Q: The target is a PDZ domain-containing protein from Euteleostomi: MSCKTQGVLLLCHPVTWQPSKDGERLIGRILLNKRMKDGSVPRDSGALLGLKVVGGKMTESGRLCAFITKVRKGSLADTVGHLRPGDQVLEWNGRFLQGATFKEVYNIILESKPEPQVELVVSRPIG

The starting antibody Fv, numbered sequentially along its heavy (HC) and light (LC) chains, is: VH: QVQLVQSGAEVKKPGASVKVSCKAFGYTDTYDIIHWVRQAPGQGLEWVGWIIPRSGKTNYAQKFQGRVTMTRDTSISTAYMELSRLRSDDTAVYYCARLDISIIALDIWGQGTMVTVSS VL: DIQMTQSPSSVSASVGDRVTIACRASESIDIDLNWYQQRPGKAPQLLIYAASNLASGVPSRFSGSGSGTDFTLTINSLQPEDFATYYCQQHDWFPWTFGGGTKLEIK

Co-folded model of the target and the binder:
Amino acid sequence: MSCKTQGVLLLCHPVTWQPSKDGERLIGRILLNKRMKDGSVPRDSGALLGLKVVGGKMTESGRLCAFITKVRKGSLADTVGHLRPGDQVLEWNGRFLQGATFKEVYNIILESKPEPQVELVVSRPIG
Amino acid sequence: QVQLVQSGAEVKKPGASVKVSCKAFGYTDTYDIIHWVRQAPGQGLEWVGWIIPRSGKTNYAQKFQGRVTMTRDTSISTAYMELSRLRSDDTAVYYCARLDISIIALDIWGQGTMVTVSS
Amino acid sequence: DIQMTQSPSSVSASVGDRVTIACRASESIDIDLNWYQQRPGKAPQLLIYAASNLASGVPSRFSGSGSGTDFTLTINSLQPEDFATYYCQQHDWFPWTFGGGTKLEIK
Repeated sequence: MSCKTQGVLLLCHPVTWQPSKDGERLIGRILLNKRMKDGSVPRDSGALLGLKVVGGKMTESGRLCAFITKVRKGSLADTVGHLRPGDQVLEWNGRFLQGATFKEVYNIILESKPEPQVELVVSRPIG
Repeated sequence: QVQLVQSGAEVKKPGASVKVSCKAFGYTDTYDIIHWVRQAPGQGLEWVGWIIPRSGKTNYAQKFQGRVTMTRDTSISTAYMELSRLRSDDTAVYYCARLDISIIALDIWGQGTMVTVSS
Repeated sequence: DIQMTQSPSSVSASVGDRVTIACRASESIDIDLNWYQQRPGKAPQLLIYAASNLASGVPSRFSGSGSGTDFTLTINSLQPEDFATYYCQQHDWFPWTFGGGTKLEIK
């Protein structure tokens, strides 16, 4: 994550994308903040974040991976994150999802429901 | 064979609290989630919330926020639901149920605990 | 919140009949729908998960179908033990919501 040191700039850009080292993927760091304009944090039933992720999927690389399967229209994942079904989720709140089983990923994501924000690292093919 | 066995029926006055227990017997996957669902007499099913036994994290339906507390004691495989400031419309059978995350369904239910709130 | 609407609210039928129960979601829930059976005085039991998959031990006379917003539960050749209340339940987004139930009674 790259943050500018301009004194009052406490907010990193909520969405940044950079090419992977091999140039074949875009790596996104995405901060989805549930906090409202009035400073309150609404209870997130899952519809506010609007993101479904399934872990434990065996890929051609022979590794278990997690992928976005659904993005609710109008949600934070849609309007702020511009996330797409098929994006691979590499990290969720600092937790690495590669190698994690389906049940482990389900638990990690479910534990974030009461959190005021979620930080993701995602990977997307260039094209 | 997994079974969920709940504590016995309770009669409470308005303003009191009730704590219902739900003990798991048999093999239980440590990742499985415990949900609580209630049913008022002659009515349908109403979701109350869930607890993740592994972490203790919870999520409650908005209607119950501030009045319900779900906890667990993993050493005895028991989940608890406590509902405070009881009202007559809290009279219901309270069920615990296991979410089997491999199928995302409540596949094992406790027998239910009748909580009656009357003056 | 996703509203789940069941119809009919009750149905009278005879042993051997075919019964169909409908469930409609207020928005698409893909196939994230379960069906539960509740016999009088008993806890609910899982019948169908992911719209169409029979739960373990459920007789083949039960079947589920549908996707998106419209779902059905079908009971072929009704048996005496099938007289119960049936609930659909979505798990697409929290809060999880149940249909109002369909009571199946002996004619």

A: All structures and binding outcomes here are computed predictions, not measurements.

Q: Is binding preserved, improved, or reduced following LC D92W+W93D+F94S?

A: Greatly reduced, the predictions say, so the starting design remains the parent, the best design so far. There, LC D92 forms salt bridges with target K52 and K70, LC W93 lies against target G46, G50 to K52, K70 and R72, and LC F94 meets target S45, L110 and K113. The candidate cannot be placed reliably, perhaps because two rings leave their contact sites.

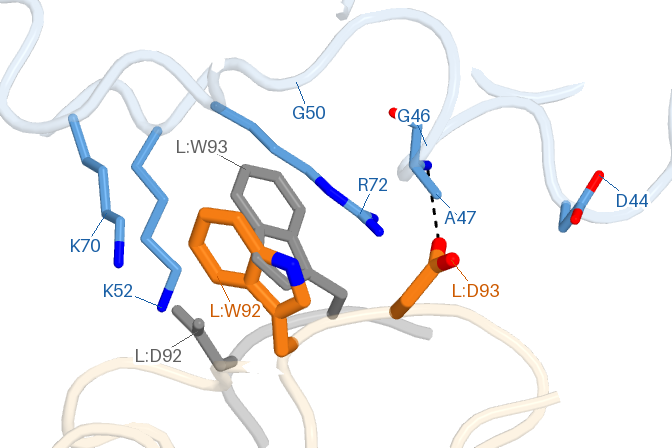
LC W93D+D92W near target K52, K70 and R72, with old side chains gray, new ones orange and target residues blue. Only one of the repeated predictions is pictured each time, with dashes for its possible hydrogen bonds; the text goes by what most predictions agree on, which may be fewer bonds.

Q: What's the verdict on HC D29R+S55Y?

A: Unfavourable, with much weaker predicted binding. HC D29 pairs with target K103, and HC S55 hydrogen-bonds to target E111. Arginine may repel the lysine and tyrosine crowd the glutamate, but no dependable structure emerges.

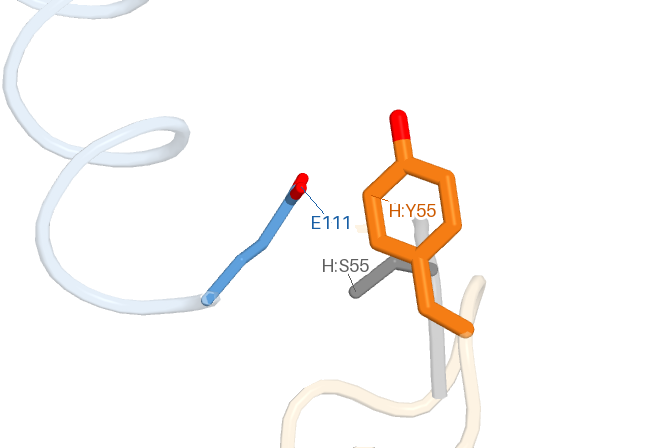
HC S55Y beside target E111.

Q: How would you describe the impact of HC L99R + LC W93R?

A: Strongly negative in the predictions, leaving the binding mode uncertain. HC L99 normally rests on target Y106, and LC W93 lies among target K52, K70 and R72. Arginines plausibly sacrifice hydrophobic contact while adding positive charge to a basic patch.

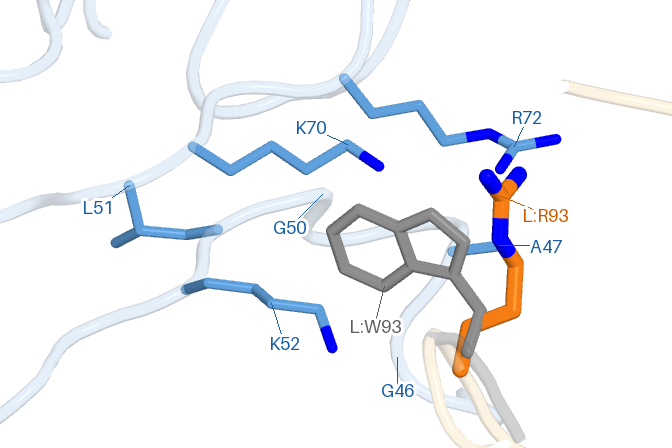
LC W93R laid onto the parent's pose, near target K52, K70 and R72.

Q: Does HC Y31H preserve, improve, or reduce binding?

A: Predicted binding is preserved, and the parent stays. Tyrosine contacts target K103, E104 and N107, whereas the smaller histidine only grazes K103 and N107. New contacts from HC I104 to target F102 and Y106 may compensate.

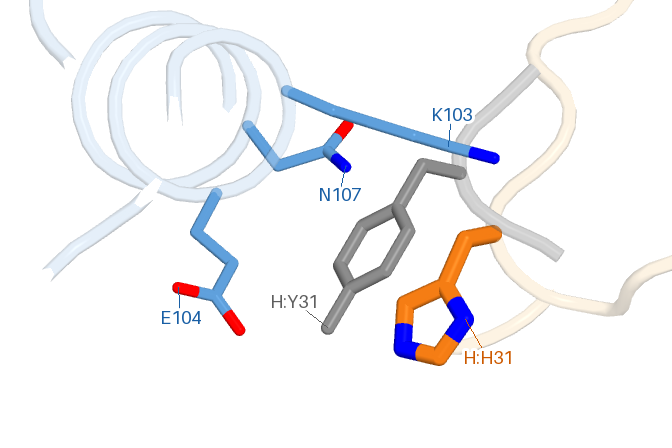
HC Y31H with target K103, E104 and N107.

Q: What's the verdict on HC W50S+S55K + LC P95N?

A: Unfavourable: computed binding falls sharply, with no trustworthy complex. In the parent, HC W50 covers target L110 and K113, HC S55 hydrogen-bonds to target E111, and LC P95 brushes target S45. Losing the large ring could be costly, though no change is isolated.

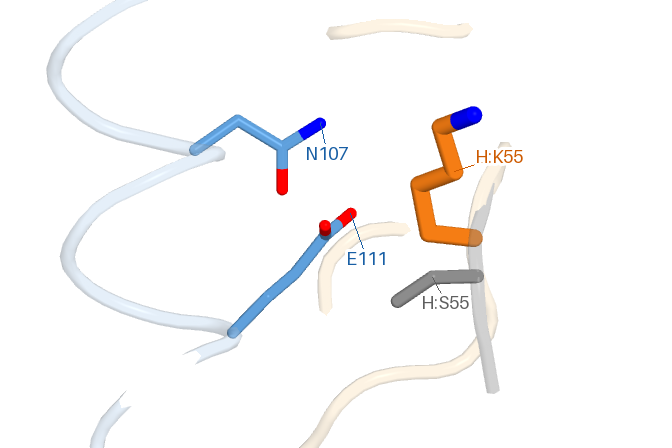
HC S55K near target N107 and E111.

Q: What impact does HC I101V + LC D92L+W93F have?

A: Positive, by prediction, and this becomes the parent. HC V101 keeps isoleucine's contacts with target F102, K103 and Y106, while HC I104 gains contact with target F102 and Y106. LC L92 trades salt bridges for packing against target K52 and K70, whose long side chains offer hydrocarbon surface. LC F93 leaves those lysines and gains target A47. Better nonpolar fit may explain the joint gain.

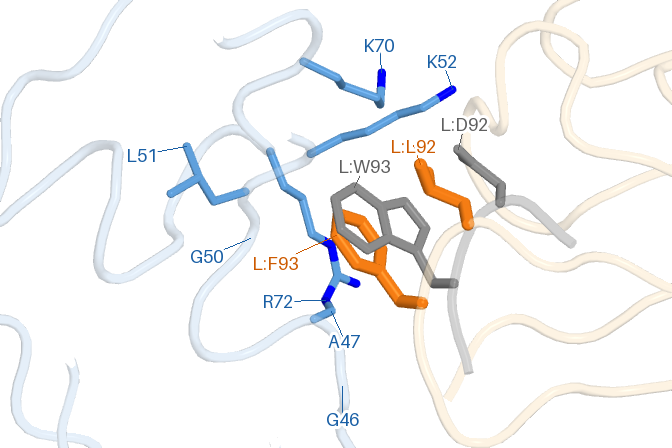
LC W93F+D92L among target A47, K52, K70 and R72.

Q: Is binding preserved, improved, or reduced following LC D32N+F94L?

A: Modelled binding is greatly reduced, and the placement is unclear. Asparagine lacks the charge that pairs LC D32 with target K52, and leucine may cover target L110 and K113 less well than LC F94 does while offering no new interaction in return.

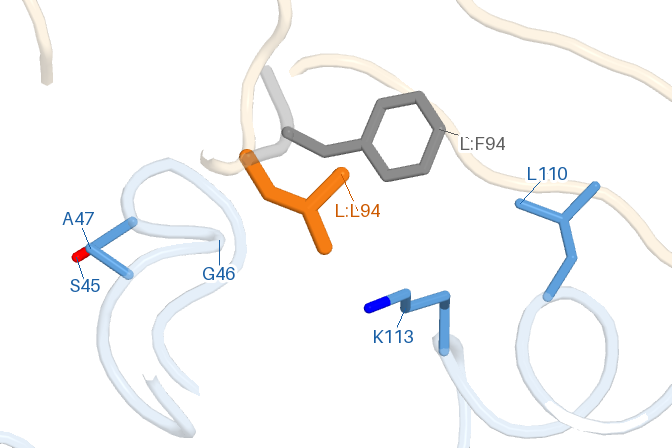
LC F94L laid onto the parent's pose, near target G46, L110 and K113.

Q: And the verdict on LC F94Y?

A: Neutral. Predicted binding is about the same, so the change is not kept. Tyrosine retains the ring's contacts with target L110 and K113, though a backbone hydrogen bond to target G46 disappears. The added hydroxyl seems tolerated.

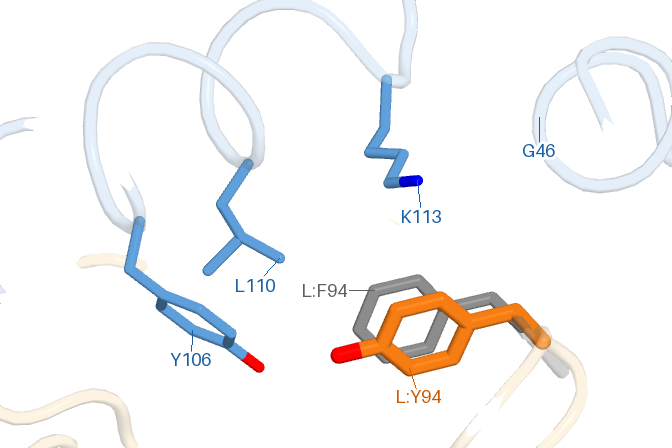
LC F94Y with target G46, Y106, L110 and K113.

Q: How would you describe the impact of HC V101P + LC F93W?

A: Negative, according to the predictions. Proline keeps target K103 and Y106 but loses F102, and tryptophan loses target L51. New salt bridges from HC D32 and HC D100 to target K103 apparently fail to offset the lost hydrophobic contacts.

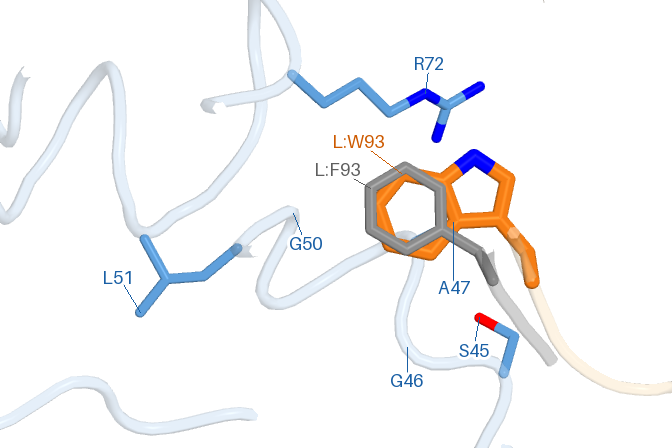
LC F93W near target G46, A47, L51 and R72.

Q: Does HC I33A preserve, improve, or reduce binding?

A: It improves predicted binding and is carried forward. Isoleucine sits against target L110, which alanine hardly reaches, and HC Y31 also loses its packing against target K103, E104 and N107. These contacts don't explain the gain.

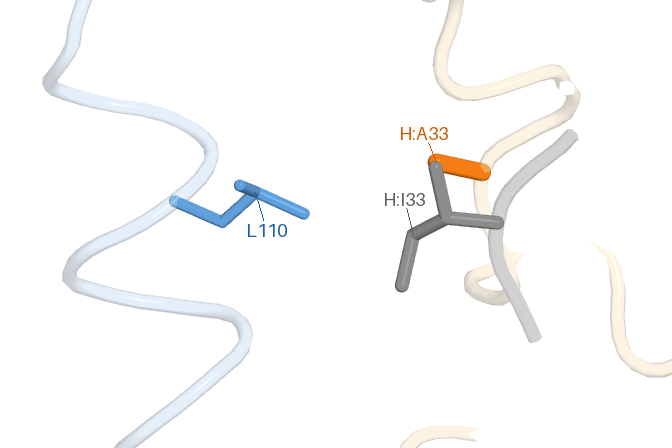
HC I33A beside target L110.

Q: What's the verdict on LC D30E+W96Q?

A: Unfavourable, with far weaker binding expected and no reliable arrangement. LC D30 pairs with target K70, while LC W96 only skims target Y106. Glutamate's extra length may disturb the pairing, or the tryptophan may support the antibody's own loops.

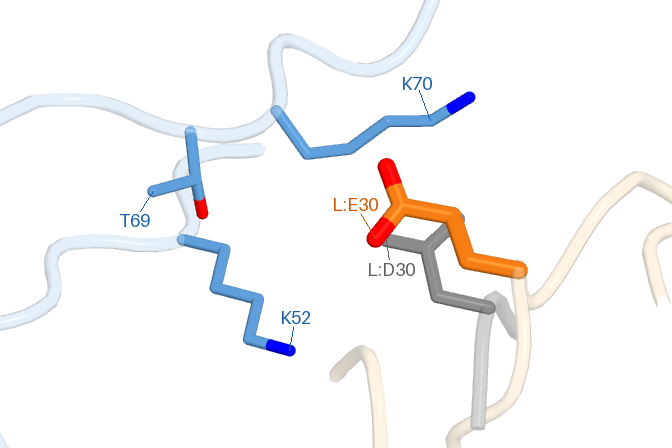
LC D30E near target K52, T69 and K70.

Q: What is the impact of LC L92D+F93W?

A: Negative, as modelled. Restoring these starting residues brings back aspartate's salt bridges to target K52 and K70, while the larger ring regains those lysines and loses target A47. The salt bridges may repay too little of the cost of shedding water.

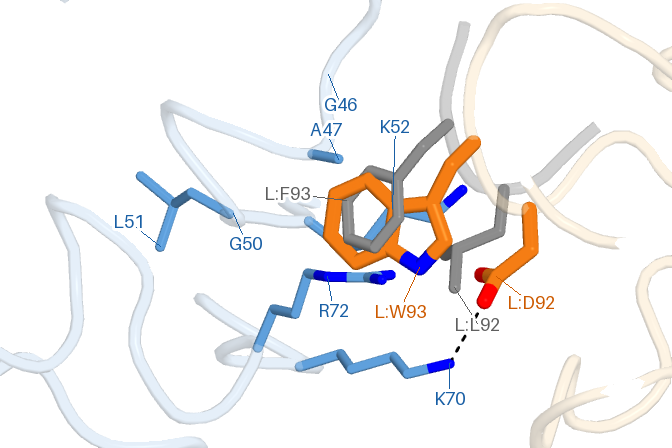
LC F93W+L92D among target A47, K52, K70 and R72.

Q: Is binding preserved, improved, or reduced following HC W50L + LC F93V?

A: Predicted binding is sharply reduced, and the candidate finds no convincing position on the target. In the parent, HC W50 lies over target L110 and K113, and LC F93 meets target G46, A47, G50, L51 and R72. Both replacements are hydrophobic but smaller, so they may leave gaps where the rings sit. Either change, or both, could be responsible.

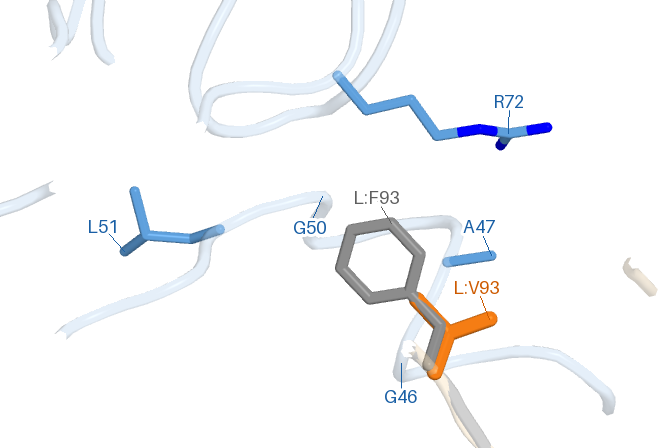
LC F93V laid onto the parent's pose, near target G46, A47, G50, L51 and R72.

Q: What's the verdict on LC F93W+F94E?

A: Favourable: predicted binding improves, making this the parent. LC W93 exchanges target G46 and A47 for K70, keeping G50, L51 and R72. LC E94 replaces packing against target L110 and K113 with a salt bridge to K113, despite the like-charged target D44 nearby. That bridge may help, but neither change appears alone.

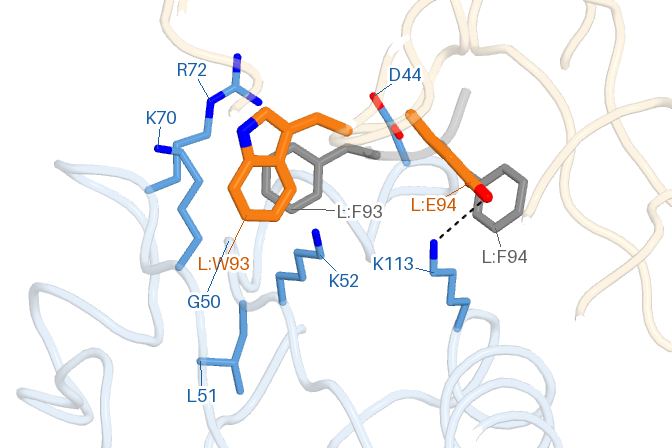
LC F93W+F94E with target D44, K70, R72 and K113.

Q: How would you describe the impact of HC V101W?

A: Strongly negative, the predictions suggest. In the current parent, valine sits against target K103 and Y106. Tryptophan keeps target K103 and reaches F102, but loses Y106. Its bulky ring may be too large to settle against this part of the helix as valine and isoleucine do.

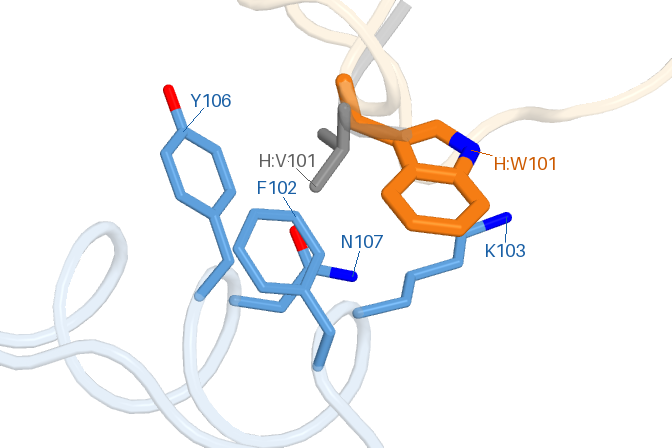
HC V101W beside target F102, K103, Y106 and N107.

Q: Does HC D32P+I52L preserve, improve, or reduce binding?

A: Computed binding is roughly preserved, and the parent stays. Proline gives up the salt bridge from HC D32 to target K103 and makes no lasting contact, and HC D29 loses its bridge to the same lysine. Leucine keeps isoleucine's contacts with target L110 and E111, while HC W50 gains target P114. Either those bridges contribute little, or the new packing makes up for them.

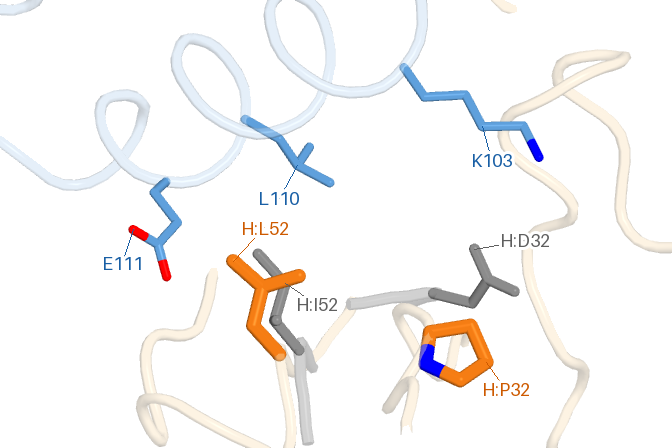
HC I52L+D32P with target K103, L110 and E111.

Q: Which design comes out best overall?

A: The one carrying HC I33A+I101V + LC D92L+F94E, with LC position 93 back at its original tryptophan. Its predicted binding is far better than the starting design's, and its interface is modelled with confidence.

Its sequence is: VH: QVQLVQSGAEVKKPGASVKVSCKAFGYTDTYDAIHWVRQAPGQGLEWVGWIIPRSGKTNYAQKFQGRVTMTRDTSISTAYMELSRLRSDDTAVYYCARLDVSIIALDIWGQGTMVTVSS VL: DIQMTQSPSSVSASVGDRVTIACRASESIDIDLNWYQQRPGKAPQLLIYAASNLASGVPSRFSGSGSGTDFTLTINSLQPEDFATYYCQQHLWEPWTFGGGTKLEIK

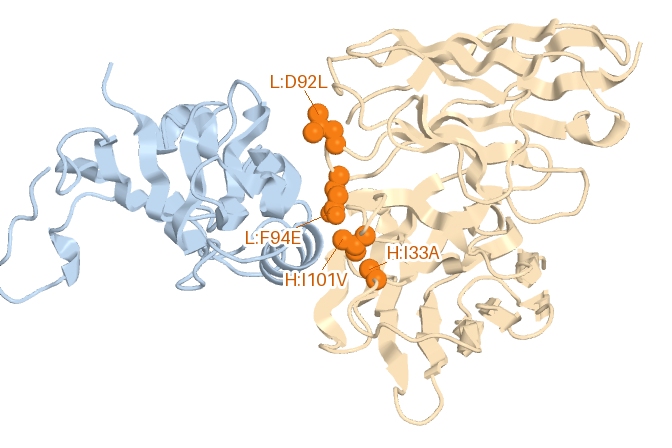
The whole final complex, with the target pale blue, the binder pale orange and the side chains that differ from the start as orange spheres.

Q: What does this target want from a binder?

A: At the basic patch of target K52, K70 and R72, the predictions favour nonpolar packing flanked by acids: leucine at LC 92, tryptophan or phenylalanine at LC 93 depending on its neighbours, and salt bridges from LC E27, D30 and D32. At LC 94, phenylalanine and tyrosine fare alike, while the best design pairs a glutamate with target K113.

Along the target's helix, they favour the large ring of HC W50 over target L110 and K113, and compact hydrophobic side chains at HC 99, 101 and 104 around target Y106. Alanine is preferred to isoleucine at HC 33, and HC S55 and K57 supply polar contacts to target E111 and E115. HC 31, 32 and 52 appear more tolerant.

The predictions argue against great bulk at HC 101. They also disfavour shrinking HC W50, removing the ring at LC 93, and placing positive charge beside the target's lysines and arginine, though these warnings rest on candidates with several changes at once.